# Matching side chains to a long β-sheet face: a minibinder against a YwqK family antitoxin

The target is the toxin-antitoxin system YwqK family antitoxin from *Fusobacterium*; the sequence shown may be one domain of it. Its binding face runs across many β-strands and poses a mixed chemical problem. Aliphatic and aromatic side chains form apolar patches, but acidic and basic residues sit between them, so a binder must cover grease and answer charge within a few ångströms. No binding was measured here: structures and outcomes alike are computed.

Target sequence: MKKLLLGLFLISSVLTFTAERVVKMENAYVDDKGIVYVIGEKTPFTGIVENYKVPPISEGDSVLEGKIPFKNGVIEGSSKLYYPSGKLASVATFKNGKVEGVQKDYYENGKIKREISHKNGLVDGVSKLYYPNGKVQNETTHRKGVPDGTSKTYYENGKLLVEVTYKNGVEDGINVIYYENGNIEYEKNVTDNGMTIYEKRYHSSGKLDFEATYKNRKLDGAVKKYGENGEVIQELIYKNGVRVK

The starting binder is a 69-residue helical minibinder, and it serves as the first template, meaning the best design so far.

Starting binder: MSKDKLSPLDYIVASPSLFEEEDEEQKEAKKEYKELKKAGKLNSATIKKYARILPFSPTSNKIYKEMKK

Folding the sequences together gives this model.
């Protein structure tokens, strides 16, 4: 019976645990192929680079400080950025130098600010922005780095404000703006690869108020104003962006 | 990384207009949106403001306002 084998297994497990090597950003450099080294060393770095300064995204924001993991000089593992207060600002996972999975960003008060889904270094899947009160501000479906599917913006009370449909990074189909009461305020239908647009405006009651058509990015067809009973009360005719009636 | 384009307004501001041209209100709103976003000052009120300006057609918007009067 074999305590020796158990001992070897336990020893092997302990022996595979090595201290993470940690170096400051000032002692590391990146070569022209993007590989990270420690100054004075010829082997690509494996370990954590700390004190990694990240310029602020917004001019009024603090410089963030990162702890960035590398394997053979390439970003690999969980990268974390911190506010000067020491509060967590961002977490992202890298595989073979490319961001993978959900990046999470936080307000300095610890509430979620953004969730950004990635596949193979590209935004892919659902990404969300949050108001400081924790409610969803925006959610957008992406595929291979571009919007594809729906994008929604919400009022701070959680009601839908804007909905846009994308296909392969361009507006395609119905796009809507809502009144706070939930009725449609404005609708455009983008067709023919953006070359034909049908536009409608509504009263807050939900009744049609106005409509127009564009062809080749110019007004083309009838521009109509509606009365309270759904009757056309004024009509203008356009051709190729020029009023003809 | 393209993490700065996550909302419909972000894409509208960054994209060519779907309409023939922009009016001065939309040009100013795009400028203001970009500055507020860069400064980290977009909030519920500013998002509501620009959502009612930037997606609309400027050409038909002028006609609509004239017909309403």
């Amino acid at each position: 019976m074999k305590k020796l084998l158990l001992g070897l297994f336990l020893i092997s497990s302990v022996l595979t645990f090595t201290a993470e090597r940690v170096v400051k950003m000032e002692n590391a450099y990146v070569d022209d192929k993007g590989i990270v080294y420690v100054i004075g060393e010829k082997t690509p770095f494996t370990g954590i680079v700390e004190n990694y300064k990240v310029p602020p995204i917004s001019e009024g924001d603090s410089v963030l400080e990162g702890k960035i993991p590398f394997k053979n000089g390439v970003i690999e593992g969980s990268s974390k950025l911190y506010y000067p207060s020491g509060k967590l600002a961002s977490v992202a996972t890298f595989k073979n130098g490319k961001v993978e999975g959900v990046q999470k960003d936080y307000y300095e008060n610890g509430k979620i600010k953004r969730e950004i889904s990635h596949k193979n270094g590209l935004v892919d899947g659902v990404s969300k922005l949050y108001y400081p009160n924790g409610k969803v501000q925006n959610e957008t479906t992406h595929r291979k780095g571009v919007p594809d599917g729906t994008s929604k913006t919400y009022y701070e009370n959680g009601k839908l404000l804007v909905e846009v449909t994308y296909k392969n990074g361009v507006e395609d189909g119905i796009n809507v703006i809502y009144y706070e009461n939930g009725n449609i305020e404005y609708e455009k239908n983008v067709t023919d690869n953006g070359m034909t647009i049908y536009e409608k405006r509504y009263h807050s009651s939900g009744k049609l108020d106005f409509e127009a058509t564009y062809k080749n990015r110019k007004l083309d067809g009838a521009v109509k104003k509606y009365g309270e009973n759904g009757e056309v009360i004024q009509e203008l005719i356009y051709k190729n962006g020029v009023r003809v009636k | 990384m393209s993490k700065d384009k996550l909302s419909p307004l972000d894409y509208i501001v960054a994209s060519p207009s779907l309409f023939e041209e922009e009016d001065e209100e939309q040009k100013e709103a795009k400028k203001e949106y970009k500055e507020l976003k860069k400064a980290g000052k977009l909030n519920s009120a500013t998002i509501k403001k620009y959502a009612r300006i930037l997606p609309f057609s400027p050409t038909s918007n002028k006609i609509y306002k004239e017909m309403k009067k």

## The loops at Phe19 and Phe56, and the N-terminal strand

Introduce F19Q with F56M and what you get, by prediction, is no shift in binding. In the template, the binder's Phe19 packs against the target's Ile197 and Tyr214, and its Phe56 against Ile177, Tyr186 and Arg201. Gln19 moves to the target's Arg217, while Met56 keeps only Tyr186. Met is still apolar, which may be why the loss at position 56 is tolerated. The template stays as it was.

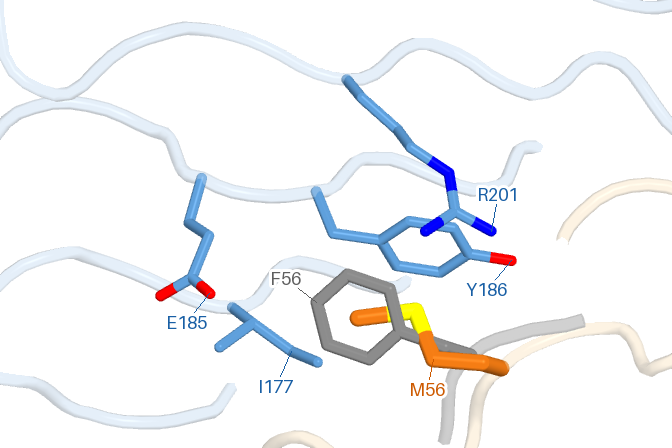
Close-up of F56M, with the old side chain in gray, the new one in orange and the target's Ile177, Glu185, Tyr186 and Arg201 in blue. These views use one predicted model apiece and draw its polar contacts as dashes; the text goes by what most predictions agree on, which may be fewer bonds.

Swap in K3R and K37E together and the binder is predicted to end up binding just like the template. Lys3 hardly meets the target's Ile116, whereas Arg3 hydrogen-bonds to Ser79 and Ser90 and packs against Leu81 and Gln103. Lys37 only grazes the target's Ser58, and Glu37 finds no lasting partner. Elsewhere the binder's Pro8 leaves Val162 and Val164, a loss that may offset what Arg3 gains. The template is unchanged.

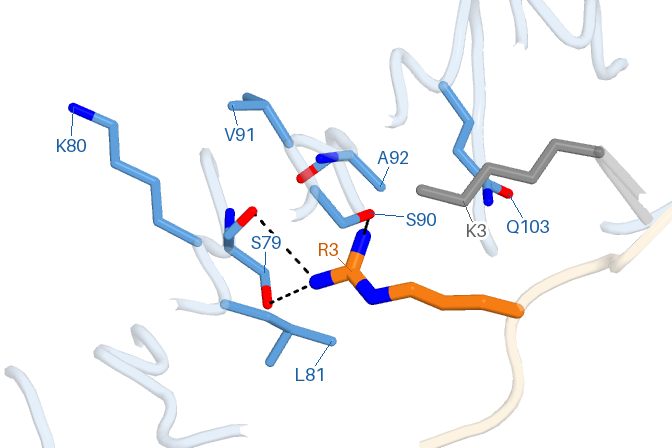
Close-up of K3R, with the old binder laid onto the new pose and the target's Ser79, Lys80, Leu81, Ser90, Val91, Ala92 and Gln103 drawn.

The next design combines L6M, E20R, A39D and S57A, and its predicted effect, in a word, is worse. In the template, Leu6 covers the target's Ile116 and Leu129, Glu20 lies against Lys218, Ala39 sits near Ser58 and Glu59, and Ser57 hydrogen-bonds to Tyr214. The new complex is modelled too uncertainly for its contacts to be read. Like charges may contribute, since Arg20 would sit near the target's Arg217 and Lys218, and Asp39 near Glu59. The template is kept.

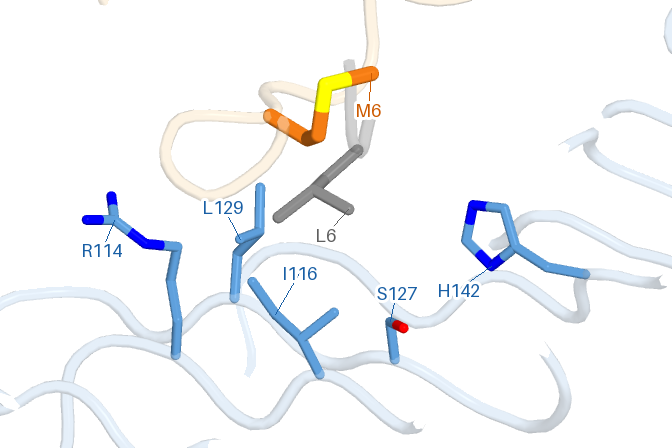
Close-up of L6M, with the target's Arg114, Ile116, Ser127, Leu129 and His142.

## Helix 3 over the apolar strands

In silico, Y11I with P55M should raise affinity for the target, and by a large margin. The binder's Tyr11 hydrogen-bonds to the target's His142 and packs against Pro147 and Tyr166; Ile11 gives up the hydrogen bond but keeps both packing contacts. Pro55 touches Ile177, while Met55 reaches Val162 as well, and its backbone hydrogen-bonds to both Tyr186 and Lys188. A longer apolar side chain plausibly suits this aliphatic patch, though the pair is not separated. Both substitutions enter the new template.

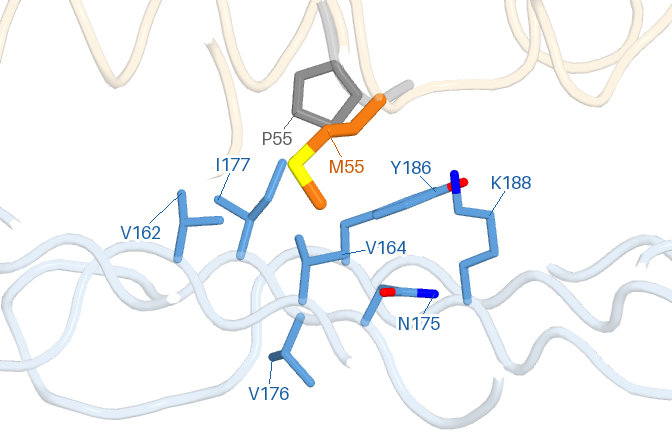
Close-up of P55M, with the target's Val162, Val164, Asn175, Val176, Ile177, Tyr186 and Lys188.

Flag on L42E with Y64E: a possible no-op for affinity, as modelled. The binder's Leu42 hardly meets the target's Gln137; Glu42 makes a backbone hydrogen bond to it. Tyr64 packs against Arg201, Asp209, Phe210 and Lys225 and hydrogen-bonds to Asp209. Glu64 forms salt bridges with Arg201 and Lys225 but sits close to the like-charged Asp209, so attraction and repulsion may roughly cancel. The template does not change.

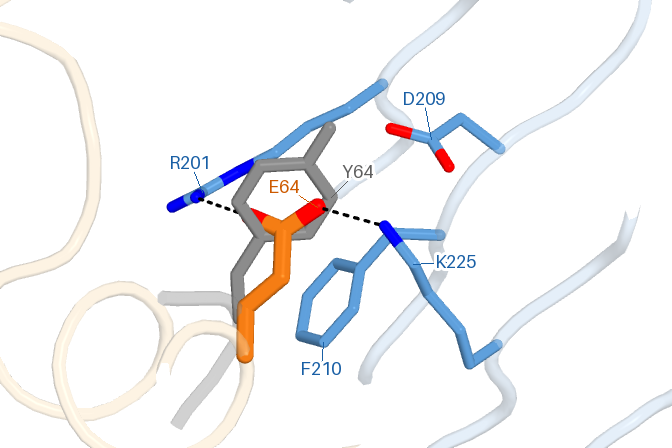
Close-up of Y64E, with the target's Arg201, Asp209, Phe210 and Lys225.

Introduce D4S, I11M, E20Q and A51F, and what you get is a predicted decline in binding. Position 4 has no steady partner before or after. Met11 keeps the target's Pro147 but loses Tyr166, Gln20 leaves Lys218 for a glancing touch on Arg217, and Phe51 trades Ala51's contact with Ile177 for Thr153 and Val162. The lost apolar contact with Tyr166 may contribute, but four changes arrive together. The template stands.

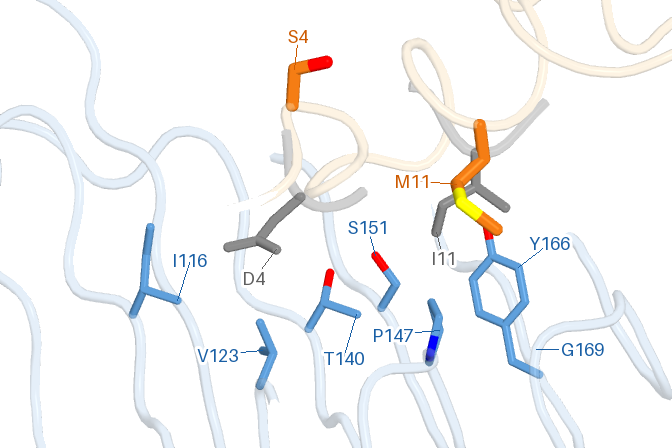
Close-up of I11M and D4S, with the target's Ile116, Val123, Thr140, Pro147, Ser151, Tyr166 and Gly169.

## Helix 1 and the loop before it

Swap in P8A and N61Q and the binder is expected to bind just like the template. The binder's Pro8 packs against the target's Ser151, Lys152, Val162 and Val164. Ala8 retains only Val164 but gains a backbone hydrogen bond to Ser151, which may repay the lost packing. Gln61, an amide like Asn61, still hydrogen-bonds to the target's Arg201. Neither substitution is carried forward.

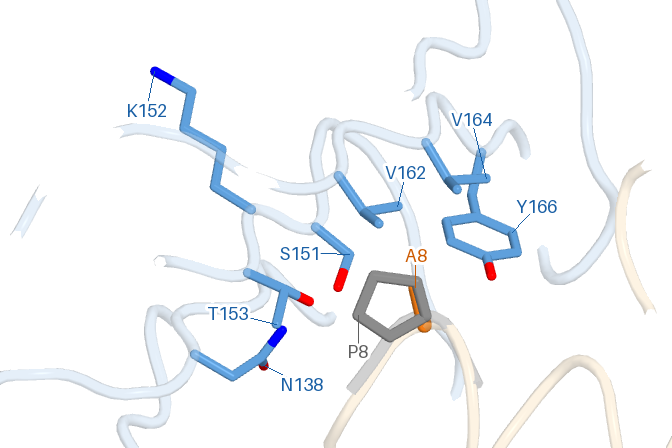
Close-up of P8A, with the target's Asn138, Ser151, Lys152, Thr153, Val162, Val164 and Tyr166.

P8L, S44K, F56Y and M67H come next, and the word for their predicted effect is worse, by a large margin. Leu8 still covers the target's Val162 and Val164 and adds Tyr166. Lys44 exchanges Ser44's hydrogen bonds to Glu156 for a salt bridge with Glu180, and Tyr56 gains a hydrogen bond to Glu185. Met67 packs against Phe210, Val223, Lys225, Gln234 and Leu236, but His67 keeps only Gln234. A polar ring is probably a poor replacement in that largely apolar pocket, although no design tests it alone. The template is retained.

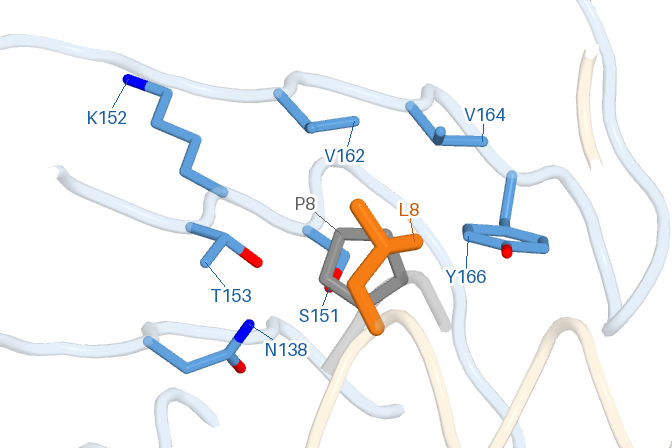
Close-up of P8L, with the target's Asn138, Ser151, Lys152, Thr153, Val162, Val164 and Tyr166.

In silico, L6Y, I11V, I12L and F56W together should not alter affinity for the target. Tyr6 keeps Leu6's contacts with the target's Ile116 and Leu129 and adds Val123 and His142. Val11 holds Tyr166 but loses Pro147, residue 12 stays peripheral, and Trp56 rests on Tyr186 and Arg201 just as Phe56 does. Apolar or aromatic character is kept at all four positions, which may explain the level result. The template stays in place.

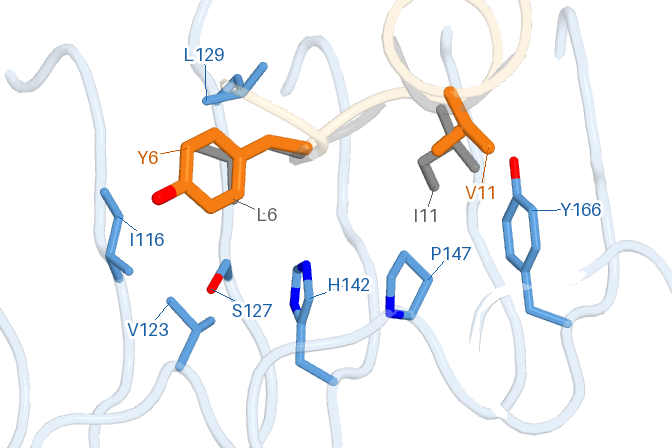
Close-up of L6Y and I11V, with the target's Ile116, Val123, Ser127, Leu129, His142, Pro147 and Tyr166.

Flag on M1Q, K3Y, P8A and A51M: a possible affinity gain, plain in size. Lys3 has no steady partner in the template, whereas Tyr3 hydrogen-bonds to the target's Gln103 and His118 and packs against both, along with Ile116 and Val123. Gln1 makes only fleeting contacts, Ala8 again pairs its backbone with Ser151, and Met51 shifts from Ile177 to Val162. Tyr3 brings the most new contact, and an aromatic ring with a hydroxyl suits this mixed patch, but the credit remains shared. All four substitutions join the template.

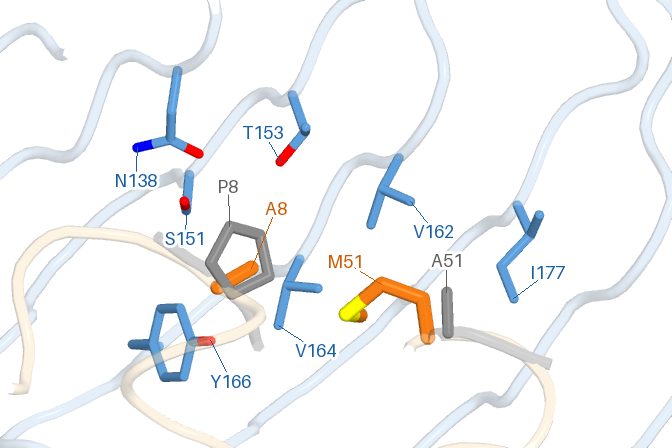
Close-up of P8A and A51M, with the target's Asn138, Ser151, Thr153, Val162, Val164, Tyr166 and Ile177.

## Around Arg201, Tyr214 and Phe210

Introduce S17Q with F56M and the predicted result is no shift in binding. The binder's Ser17 makes a backbone hydrogen bond to the target's Arg217, which Gln17 loses. Met56 still packs against Tyr186 and Arg201, as Phe56 does, so an apolar side chain of either shape may serve there. The template remains the same.

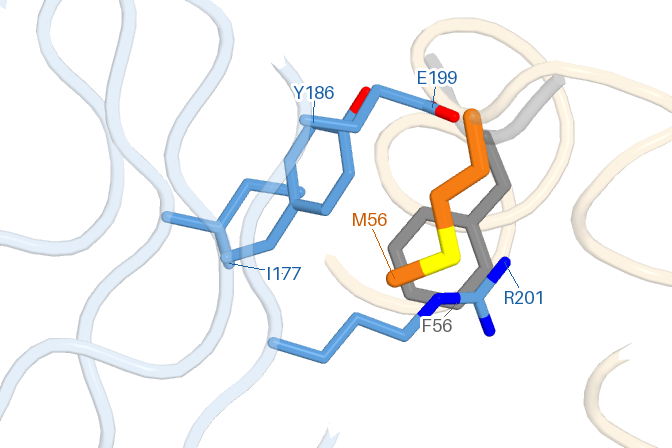
Close-up of F56M in the current template, with the target's Ile177, Tyr186, Glu199 and Arg201.

Swap in A8V, F19Y, F56Y and S60N, and the binder is predicted to end up a weaker one. Val8 gains packing against the target's Ser151 and Val162, but its backbone hydrogen bond moves from Ser151 to Asn138. Tyr19 loses Lys188, and Tyr56 gains a hydrogen bond to Glu185. Asn60 reaches Arg201 but gives up both the side-chain and backbone hydrogen bonds that Ser60 makes to Tyr214, a loss that may matter. The template is not replaced.

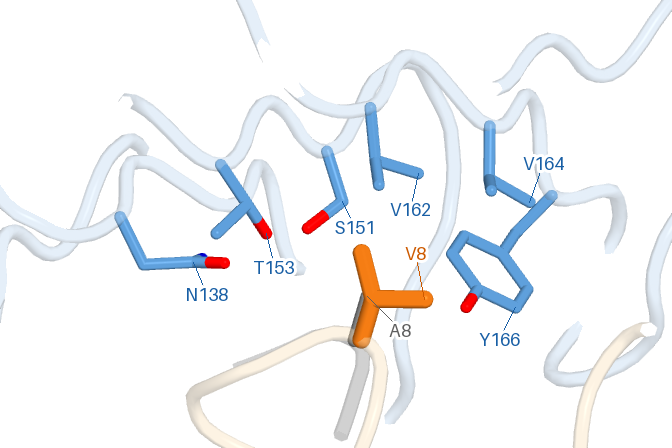
Close-up of A8V, with the target's Asn138, Ser151, Thr153, Val162, Val164 and Tyr166.

For L18H, S44K, Y64W and K68E, the predicted effect in a word is worse. Leu18 packs against the target's Glu171 and Ile197; His18 leaves both for Val170. Lys44 loses Ser44's hydrogen bond to Glu156, Trp64 keeps the one to Asp209 but drops its packing on Lys225, and Glu68 pairs with Lys225 while crowding the like-charged Asp209. Replacing apolar Leu18 with a more polar residue may cost contact at Ile197. The template holds.

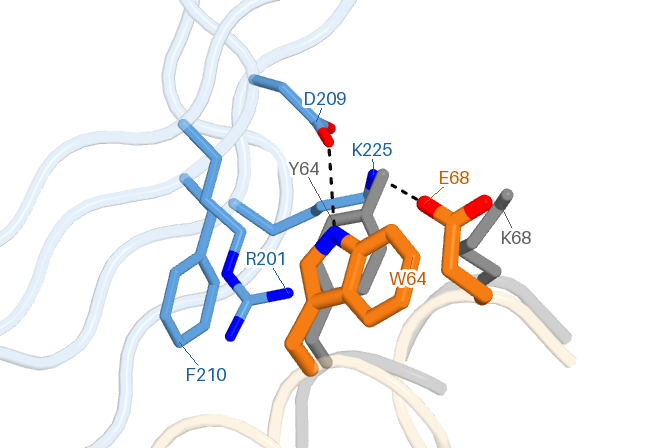
Close-up of Y64W and K68E, with the target's Arg201, Asp209, Phe210 and Lys225.

In silico, M55D with S60F should lower affinity for the target, and by a large margin. The binder's Met55 packs against the target's Asn175, Ile177 and Tyr186. Asp55 instead forms a salt bridge with Lys188 and a hydrogen bond to Asn175, but lies near the like-charged Glu171. Phe60 spreads over Glu199, Arg201, Phe210 and Ala212, yet loses Ser60's side-chain hydrogen bonds to Glu199 and Tyr214. A charge in place of apolar cover over Ile177 is a likely contributor, though the two changes are not separated. The template survives.

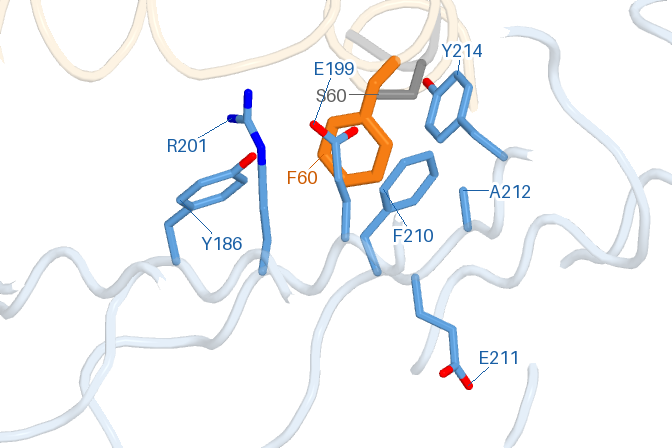
Close-up of S60F, with the target's Tyr186, Glu199, Arg201, Phe210, Glu211, Ala212 and Tyr214.

## The N-terminal loop and the Glu199 strand

Flag on Y3D, S7G, F56Y and N61D: a possible affinity loss, plain in size. Asp3 forms a salt bridge with the target's Arg114 but loses all of Tyr3's contacts with Gln103, Ile116, His118 and Val123. Gly7 no longer packs against Asn138, Tyr56 keeps Phe56's contacts, and Asp61 turns a hydrogen bond to Arg201 into a salt bridge. One ion pair may not repay the lost aromatic surface at position 3. The template is left alone.

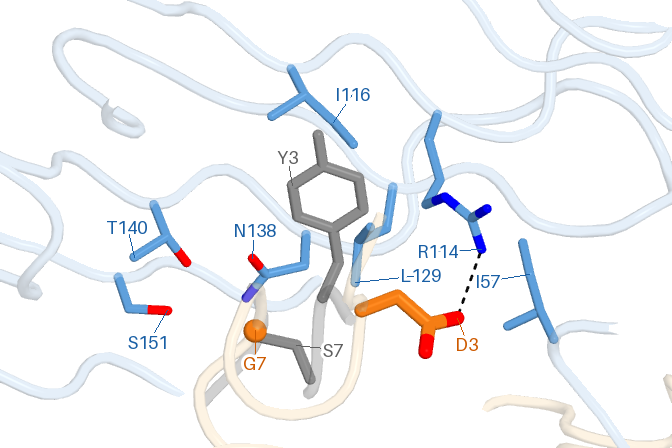
Close-up of Y3D and S7G, with the target's Ile57, Arg114, Ile116, Leu129, Asn138, Thr140 and Ser151.

Introduce F19N with F56Y and what you get, as modelled, is no shift in binding. Asn19 keeps the target's Ile197 and hydrogen-bonds to Glu199, but loses Lys188, Tyr214 and the backbone hydrogen bond to Arg217. Tyr56 retains Tyr186 and Arg201 and adds a hydrogen bond to Glu185. The new polar contacts may offset the lost packing. The template is unchanged.

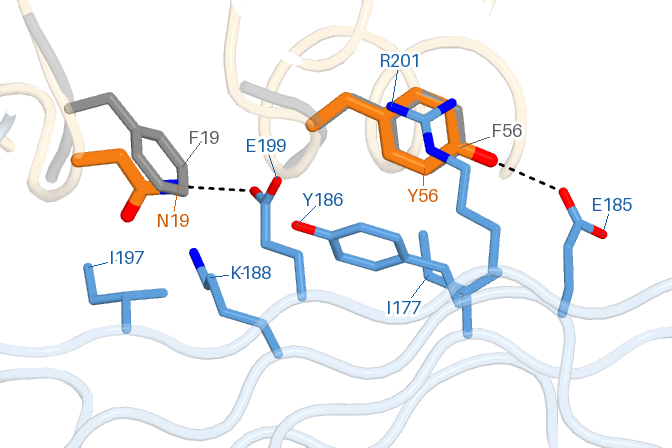
Close-up of F19N and F56Y, with the target's Ile177, Glu185, Tyr186, Lys188, Ile197, Glu199 and Arg201.

## The final complex

The best design is therefore the template that gained M1Q, K3Y, P8A and A51M on top of Y11I and P55M. It is predicted to bind far better than the starting binder, and its interface is modelled with confidence.

Final binder: QSYDKLSALDIIVASPSLFEEEDEEQKEAKKEYKELKKAGKLNSATIKKYMRILMFSPTSNKIYKEMKK

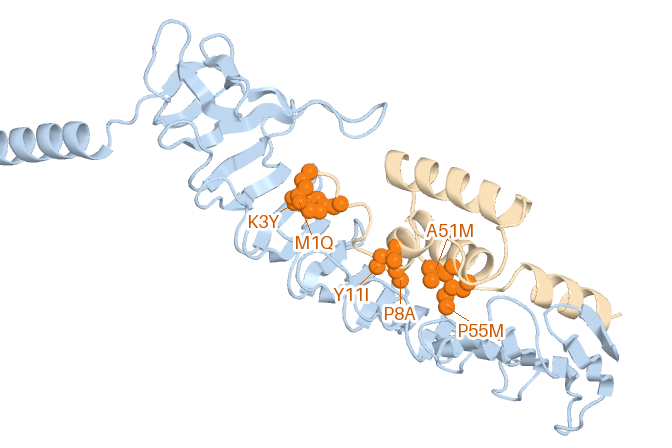
The whole final complex, with the target in pale blue, the binder in pale orange and the side chains that differ from the start shown as orange spheres.

## What this target wants from a binder

The predictions favor apolar side chains over the aliphatic strands: Met55 at Ile177 and Tyr186, Leu or Tyr at position 6 over Ile116 and Leu129, and Ile or Val at position 11 against Tyr166. Tyr3 appears to suit the patch around Gln103 and His118, and Met67 the pocket lined by Phe210 and Leu236. Small Ser60 fits beside Tyr214, where both Asn and Phe appear in weaker designs.

Other positions look forgiving. Phe, Met and Trp all seem acceptable at position 56, while Tyr there appears in both level and weaker designs. Position 19 tolerates Gln or Asn, and position 64 accepts Glu in place of Tyr. At Arg201, Asn61 and Gln61 serve alike. Lys48 and Arg52, never varied, form salt bridges with Glu185 in the final model and seem worth keeping.

What to avoid, on these predictions, is a charged or strongly polar group where apolar cover is needed, as with Asp at 3 or 55, His at 18 or His at 67. A new salt bridge does not reliably compensate. Most of these substitutions were tried in company, so each lesson is a lead for single-substitution tests, not a settled rule.